An isoleucine exposes its hydrophobic side chain on a helical face of the target, among small nonpolar residues and scattered charges. The target is a RelE-family toxin from a Lachnospiraceae toxin-antitoxin system, and the binder is a 121-residue nanobody (VHH).

Target sequence: MEYSNFSYYLTDCAQNDLANIVEYIDRELCNRDAAISFIQHFEKEMENLCKFPNIGSRLNNIYLKRNDICKVTVKNYIVYYFVEKRKNMIVVVRIGHSLQNQDNLLK

Starting nanobody: QVQLVESGGGVVQPGRSLRLSCAASGFTIRVALLGWYRQAPGKQRELVASINTLLDDTYYADSVKGRFTISRDNSKNTMYLQMNSLKPEDTAVYYCAKADGLLDISDPSVWGQGTQVTVSS

Modelled complex:
């Protein structure tokens, strides 16, 4: 089995999305264990994505400025990213709840 | 590019205080696991304090508990270490560090260049 040697990074928007999700679970839902579990699953999926950058689904959304946005799921959330092959980098652009409107999040 | 820059070190007498700053760039400290390490001459680098900014959770080594306080200011993207009641054994180069992930600071991926703290009479 072959795997890639990618790294990932979160844009400022993705970092804020992640923080808002964790703060919601930890503080508004009062469930620190679930917040920690979400962080663990997020990090594991990002590690897997860095080994296998092609495992996500490609978006076909004509309203986006980019046509190379992909997604993977972490629990009830979707991680949106693109692959910067020249730098062996996964760039996470947004993270949103699976029921959230994709167009509003990615606009 | 992720960077950490320490400042605030110096030479002080025992019992006095210093406040170290760690300015971060290339990421928001709102989403981070950050720490202060120190290394005295001839000793191994040791974790002094850490903060998980997502969970607002802190840790202190026993040798500094009650005397040192880690904090952050998200608007300045800066972490601080307030060091009170300094002792000669606190003499070290102090480094701020960022974990690669959000849950384990034992092997940080990014380090500052360090700031010297010297406590002597």
């Amino acid at each position: 089995m072959e795997y890639s040697n990618f790294s990932y990074y979160l844009t400022d928007c993705a970092q804020n999305d992640l923080a808002n999700i964790v703060e919601y679970i930890d503080r508004e839902l009062c469930n620190r264990d679930a917040a920690i579990s979400f962080i663990q699953h997020f990090e594991k999926e990002m590690e897997n994505l860095c080994k296998f950058p092609n495992i996500g689904s490609r978006l076909n959304n004509i309203y986006l400025k980019r046509n190379d946005i992909c997604k993977v799921t972490v629990k009830n959330y979707i991680v949106y990213y693109f692959v910067e092959k020249r730098k062996n980098m996964i760039v996470v652009v947004r993270i949103g709840h699976s029921l959230q409107n994709q167009d509003n999040l990615l606009k | 590019q992720v960077q950490l820059v320490e400042s605030g070190g110096g030479v002080v007498q025992p019992g006095r205080s210093l406040r170290l700053s760690c300015a971060a760039s290339g990421f928001t400290i709102r989403v981070a696991l950050l720490g202060w390490y120190r290394q005295a001459p001839g000793k191994q680098r040791e974790l002094v304090a850490s903060i998980n900014t997502l969970l607002d959770d802190t840790y202190y080594a026993d040798s500094v508990k009650g005397r040192f306080t880690i904090s952050r200011d998200n608007s300045k993207n800066t972490m601080y270490l307030q060091m009170n009641s300094l002792k000669p054994e606190d003499t070290a180069v102090y480094y701020c560090a960022k974990a690669d992930g959000l849950l384990d600071i034992s092997d940080p991926s990014v380090w500052g260049q360090g700031t010297q703290v010297t406590v002597s009479s």

Every structure and every effect on binding described here comes from computation, not from experiment. Each variant makes one substitution in the incumbent, the best design so far, and is compared with it. Numbering runs sequentially along each chain and follows no antibody scheme.

## L102R

Q: What happens when L102R puts a positive charge in the nanobody's CDR3?

A: The modelled interface deteriorates sharply. L102 rests against target I39 and E43 and makes a backbone hydrogen bond to E43, whereas the arginine variant cannot be placed reliably. A charge probably suits the hydrophobic surface at I39 poorly.

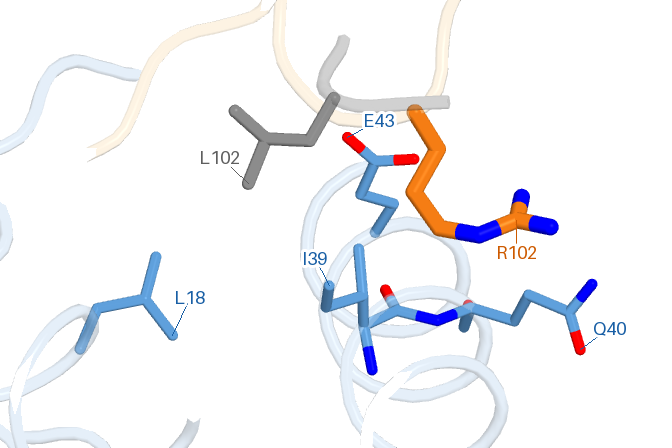
L102R overlaid on the incumbent's pose, with the old side chain gray, the new one orange, and target L18, I39, Q40 and E43 blue. These views use one predicted model apiece and draw its polar contacts as dashes; the text counts only contacts that most of the models share.

## L55F

Q: How does an aromatic ring fare in CDR2, with L55F?

A: Predicted binding is about the same, so leucine stays. L55 touches target I36 and makes a backbone hydrogen bond to R32. Phenylalanine spreads over target V22, D26, R32, A35 and I36, but that bond disappears, and binder R30 and L54 lose target A19 and V22, respectively. Gains and losses may cancel.

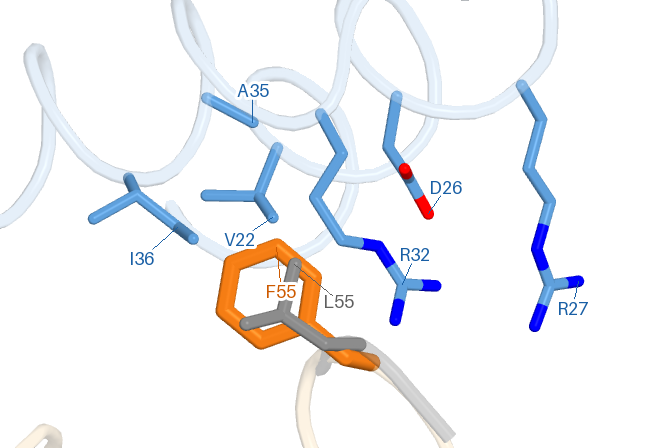
L55F with target V22, D26, R32, A35 and I36.

## L103M

Q: What does the more flexible side chain of L103M do in CDR3?

A: The modelled interface is about as good as before, and the incumbent stands. Leucine meets target I39 and Q40, while methionine keeps only I39. Binder R30 also loses target A19, and binder L55 loses target I36, apparently at little cost.

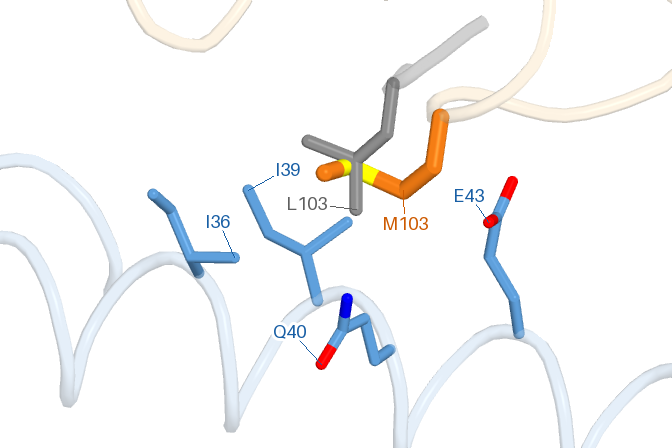
L103M with target I36, I39, Q40 and E43.

## G101R

Q: What if G101R gives a CDR3 glycine a long, basic side chain?

A: The modelled interface improves, and this variant becomes the incumbent. Glycine only grazes target E43, but arginine reaches target E47 and forms a salt bridge. That new charge pair is the likely source of the gain.

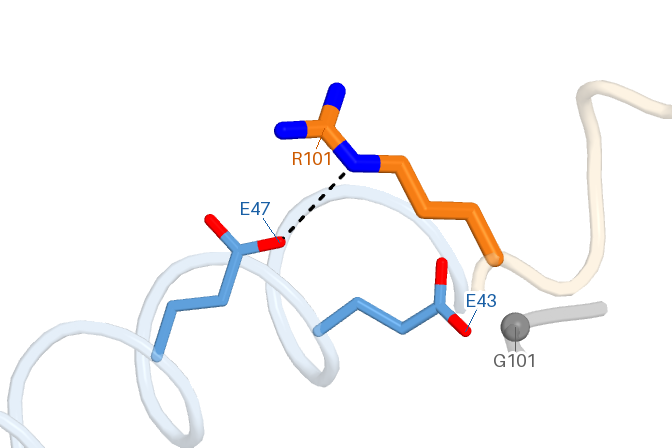
G101R with target E43 and E47.

## L54V

Q: How does shortening a CDR2 side chain through L54V turn out?

A: The variant is predicted to bind better and is carried forward. Leucine contacts target L18, A19, V22 and I39. Valine keeps A19 and V22 and adds a backbone hydrogen bond to target R27. Binder V31 gains target L18 and binder L55 gains target D26, though binder L102 stops packing against target E43. The smaller residue may let the loops settle more favorably.

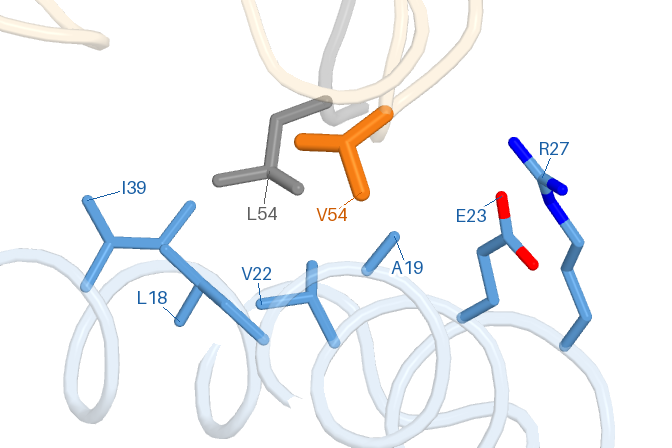
L54V with target L18, A19, V22, R27 and I39.

## L102K

Q: What does lysine do in CDR3, with L102K?

A: Predicted binding is far worse. Leucine covers target I39 and makes a backbone hydrogen bond to E43, while the lysine variant has no dependable binding arrangement. Together with L102R, this suggests that the position needs a nonpolar side chain, despite the nearby glutamate.

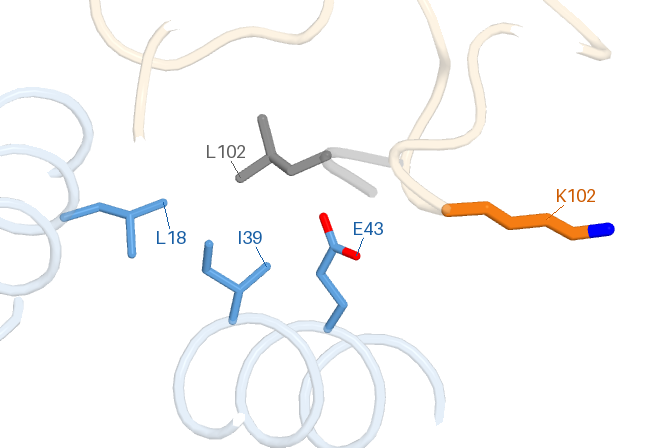
L102K overlaid on the incumbent's pose, with target L18, I39 and E43.

## R101K

Q: Does it matter if R101K exchanges one basic CDR3 residue for another?

A: Predicted binding hardly changes, and arginine is retained. Both side chains form the salt bridge with target E47, so a positive charge with enough reach seems to matter more than the group carrying it.

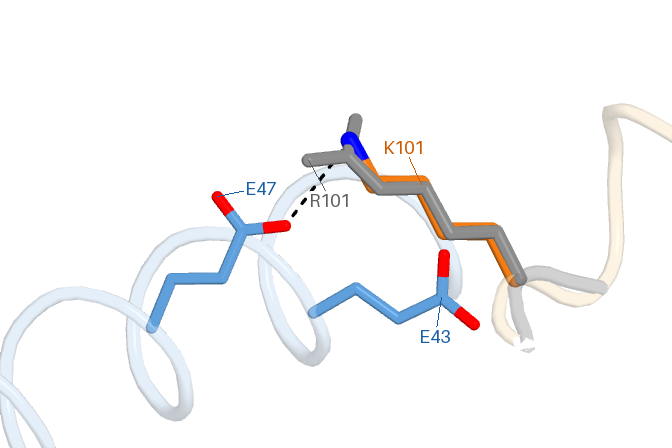
R101K with target E43 and E47.

## V54Y

Q: What follows when V54Y brings a large aromatic side chain into CDR2?

A: The modelled interface deteriorates. Tyrosine touches target V22 and I39 but gives up valine's contact with A19 and its backbone hydrogen bond to R27. Binder D56 gains a salt bridge with target R27, and binder L102 regains packing against target E43, without making up the difference. The ring may be too bulky for the loop to sit as before.

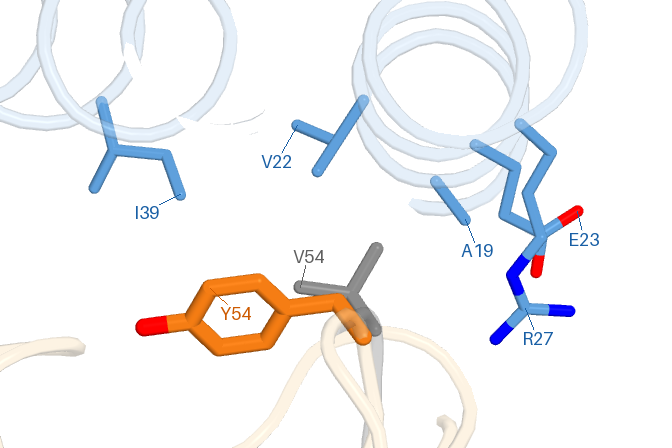
V54Y with target A19, V22, R27 and I39.

## R30N

Q: How does R30N, which puts a short, neutral amide in CDR1, compare?

A: It is predicted to bind far worse. Arginine hydrogen-bonds to target N16 and N20, lies against A19 and forms a salt bridge with E23. Asparagine keeps only the N16 bond, probably lacking the reach and charge for the rest. Binder T28 and L55 also trade packing for hydrogen bonds.

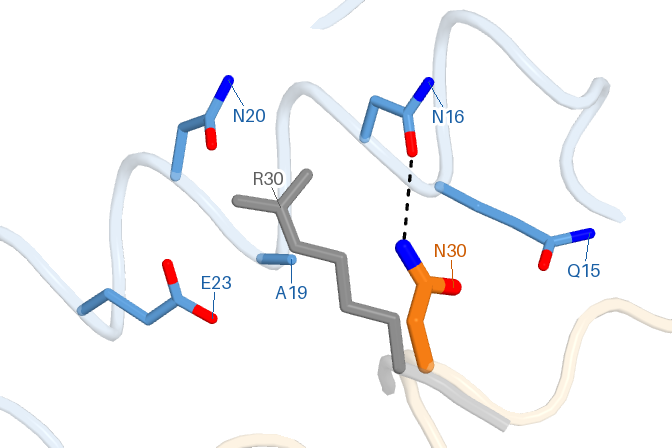
R30N with target N16, A19, N20 and E23.

## L55F beside V54

Q: What does L55F do now that its CDR2 neighbor is valine?

A: This time the modelled interface deteriorates. Leucine touches target D26 and makes a backbone hydrogen bond to R32. Phenylalanine covers target V22, D26, R32, A35, I36 and I39, but the bond is lost and binder V54 leaves target A19. A substitution's effect can evidently depend on the surrounding sequence.

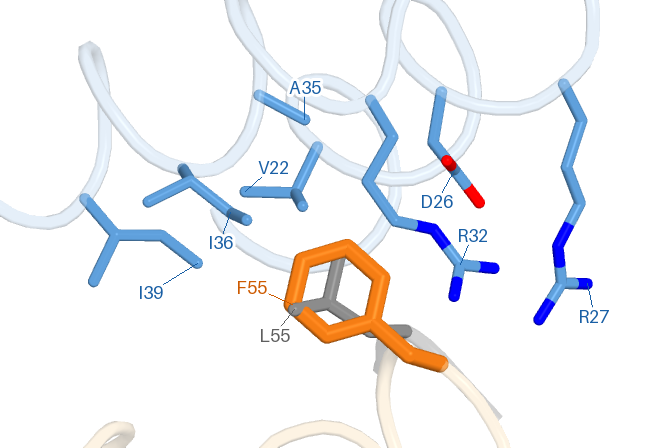
L55F with target V22, D26, R32, A35, I36 and I39.

## T53S

Q: What comes of removing a methyl group from CDR2 with T53S?

A: The variant is predicted to bind worse. Threonine and serine both merely brush target R27, so their own contacts do not explain the result. Binder L55 loses target D26, which hints that threonine helps to shape the loop.

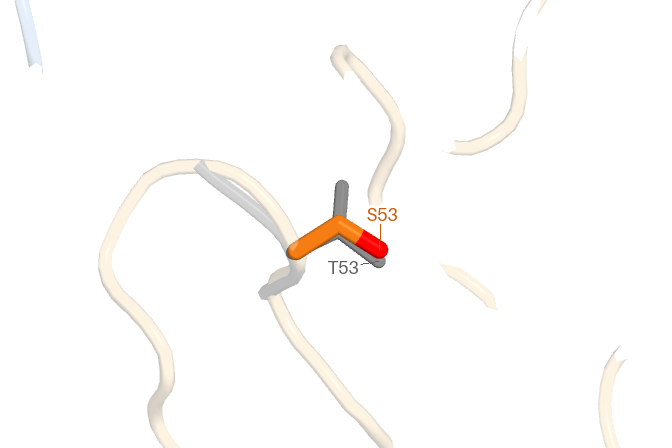
T53S, with no target residue near enough to be shown.

## V31N

Q: What if V31N makes a small hydrophobic CDR1 residue polar?

A: The modelled interface deteriorates severely. Valine sits against target L18 and A19, and asparagine exchanges that packing for a hydrogen bond to the backbone of target Q15. Binder T28 loses its backbone hydrogen bond to Q15, while binder V54 and L55 lose target A19 and D26, respectively. An amide appears ill suited to this nonpolar patch.

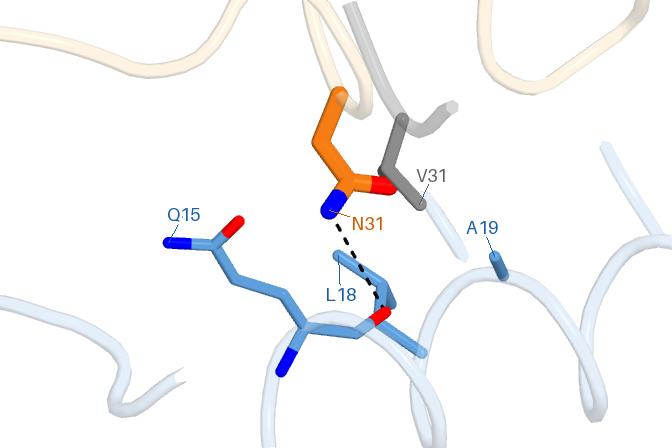
V31N with target Q15, L18 and A19.

## D100R

Q: How does reversing a CDR3 charge with D100R affect the design?

A: Predicted binding improves, making this the new incumbent. Aspartate scarcely reaches target E43, and arginine has no persistent target contact, so no direct interaction explains the gain. One possibility is a more favorable overall charge on a loop facing target E43 and E47.

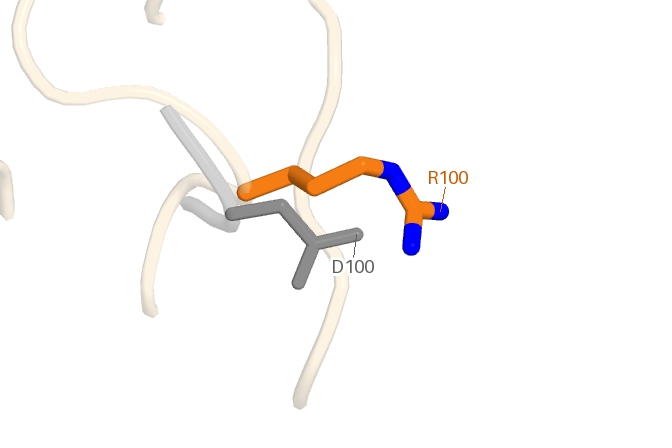
D100R, with no target residue close enough to appear.

## R30V

Q: What does a compact hydrophobic residue do in CDR1, with R30V?

A: The modelled interface deteriorates. Valine only skims target N16 and A19, giving up arginine's hydrogen bonds to N16 and N20 and its salt bridge with E23, the probable cause. Binder V31 and V54 also lose target Q15 and E23, respectively.

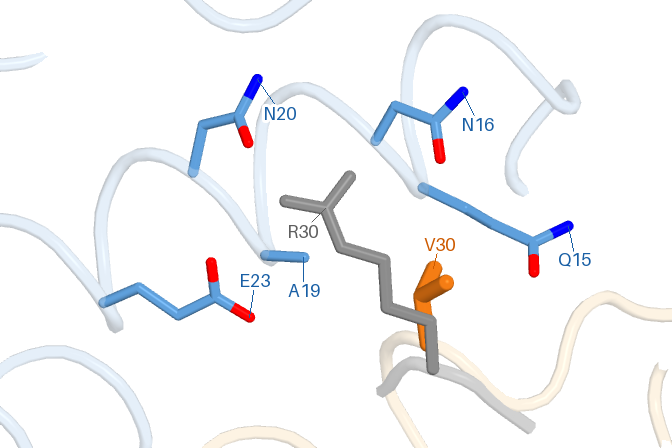
R30V with target N16, A19, N20 and E23.

## R101K beside R100

Q: How does R101K fare with arginine next to it in CDR3?

A: Predicted binding is again essentially level, and R101 stays. Either residue lies against target E43 and forms a salt bridge with E47, supporting the idea that both do the same job.

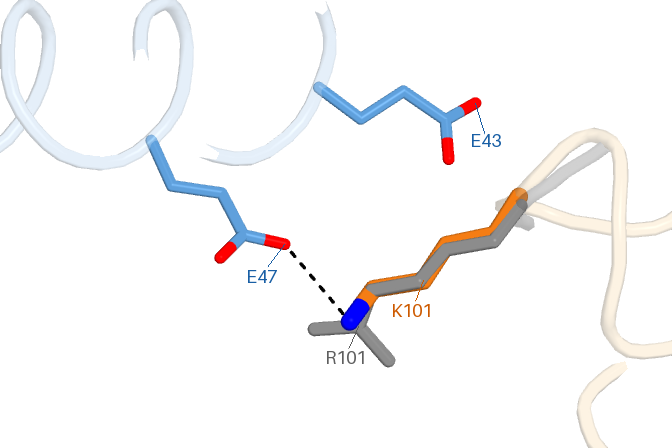
R101K with target E43 and E47.

## L103Y

Q: What happens when L103Y places a phenol ring in CDR3?

A: The variant is predicted to bind much worse. Tyrosine keeps leucine's contact with target Q40 but loses I39, and binder V54 parts from target A19 and E23. Since methionine keeps I39 without Q40 and is tolerated, I39 looks like the more important partner.

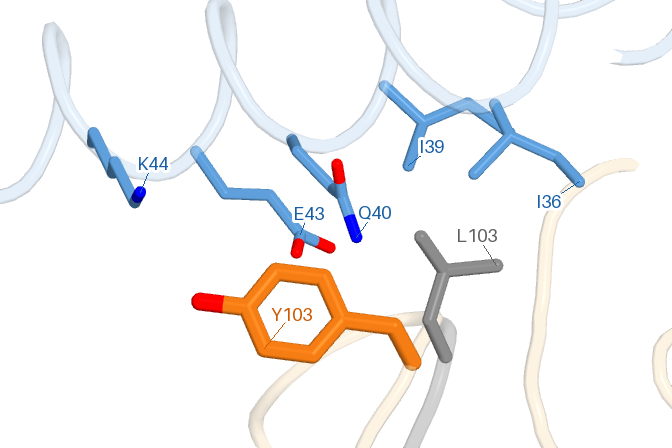
L103Y with target I36, I39, Q40 and E43.

## L55I

Q: Does it matter if L55I moves a side-chain branch in CDR2?

A: The modelled interface deteriorates greatly. Isoleucine retains the backbone hydrogen bond to target R32 but touches I36 instead of D26. Binder V54 loses target A19 and E23, although binder D56 gains a salt bridge with target R27 and binder L102 gains packing against target E43. Branching nearer the backbone may shift the loop, but the contacts do not fully explain so large an effect.

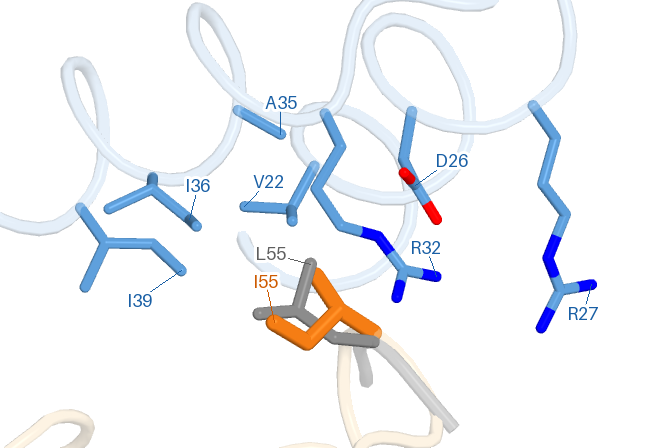
L55I with target D26, R27, R32 and I36.

## R30Y

Q: How does a large but uncharged CDR1 residue perform, with R30Y?

A: Predicted binding is worse. Tyrosine lies against target N16 and A19 without arginine's hydrogen bonds or its salt bridge to E23. Binder T28 and L55 gain hydrogen bonds, while binder V54 and L55 lose packing. Size alone does not seem to replace arginine's polar network.

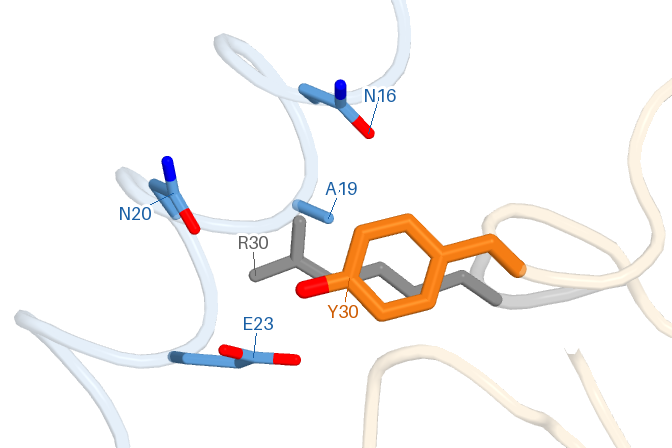
R30Y with target N16, A19, N20 and E23.

## The best design

The best-ranked variant carries L54V, D100R and G101R and is predicted to bind far better than the starting nanobody, with a confidently modelled interface.

Final sequence: QVQLVESGGGVVQPGRSLRLSCAASGFTIRVALLGWYRQAPGKQRELVASINTVLDDTYYADSVKGRFTISRDNSKNTMYLQMNSLKPEDTAVYYCAKARRLLDISDPSVWGQGTQVTVSS

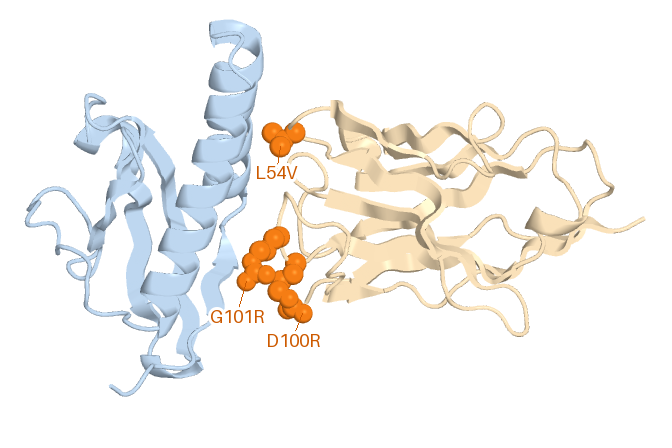
The whole final complex, with the target pale blue, the binder pale orange and the side chains changed by L54V, D100R and G101R as orange spheres.

## What this target wants

In CDR1, the predictions favor arginine at binder position 30, spanning target N16, N20 and E23, and a small hydrophobic residue at 31 against target Q15, L18 and A19. Binder T28 adds contact with target Q15.

In CDR2, they favor threonine at 53, compact valine at 54 against target A19, V22 and E23, and leucine at 55 against target D26. This arrangement allows backbone hydrogen bonds to target R27 and R32, and binder D57 forms a salt bridge with R32.

In CDR3, they favor arginine over aspartate at 100, either arginine or lysine at 101 to pair with target E47, and nonpolar cover for target I39 from leucine at 102 and leucine or methionine at 103.

The predictions argue against a positive charge at binder position 102, a polar amide at 31, tyrosine at 54 or 103, phenylalanine at 55 beside V54, and neutral replacements for R30. Even the conservative substitutions T53S and L55I carry a predicted cost, so the exact shape of CDR2 appears worth preserving.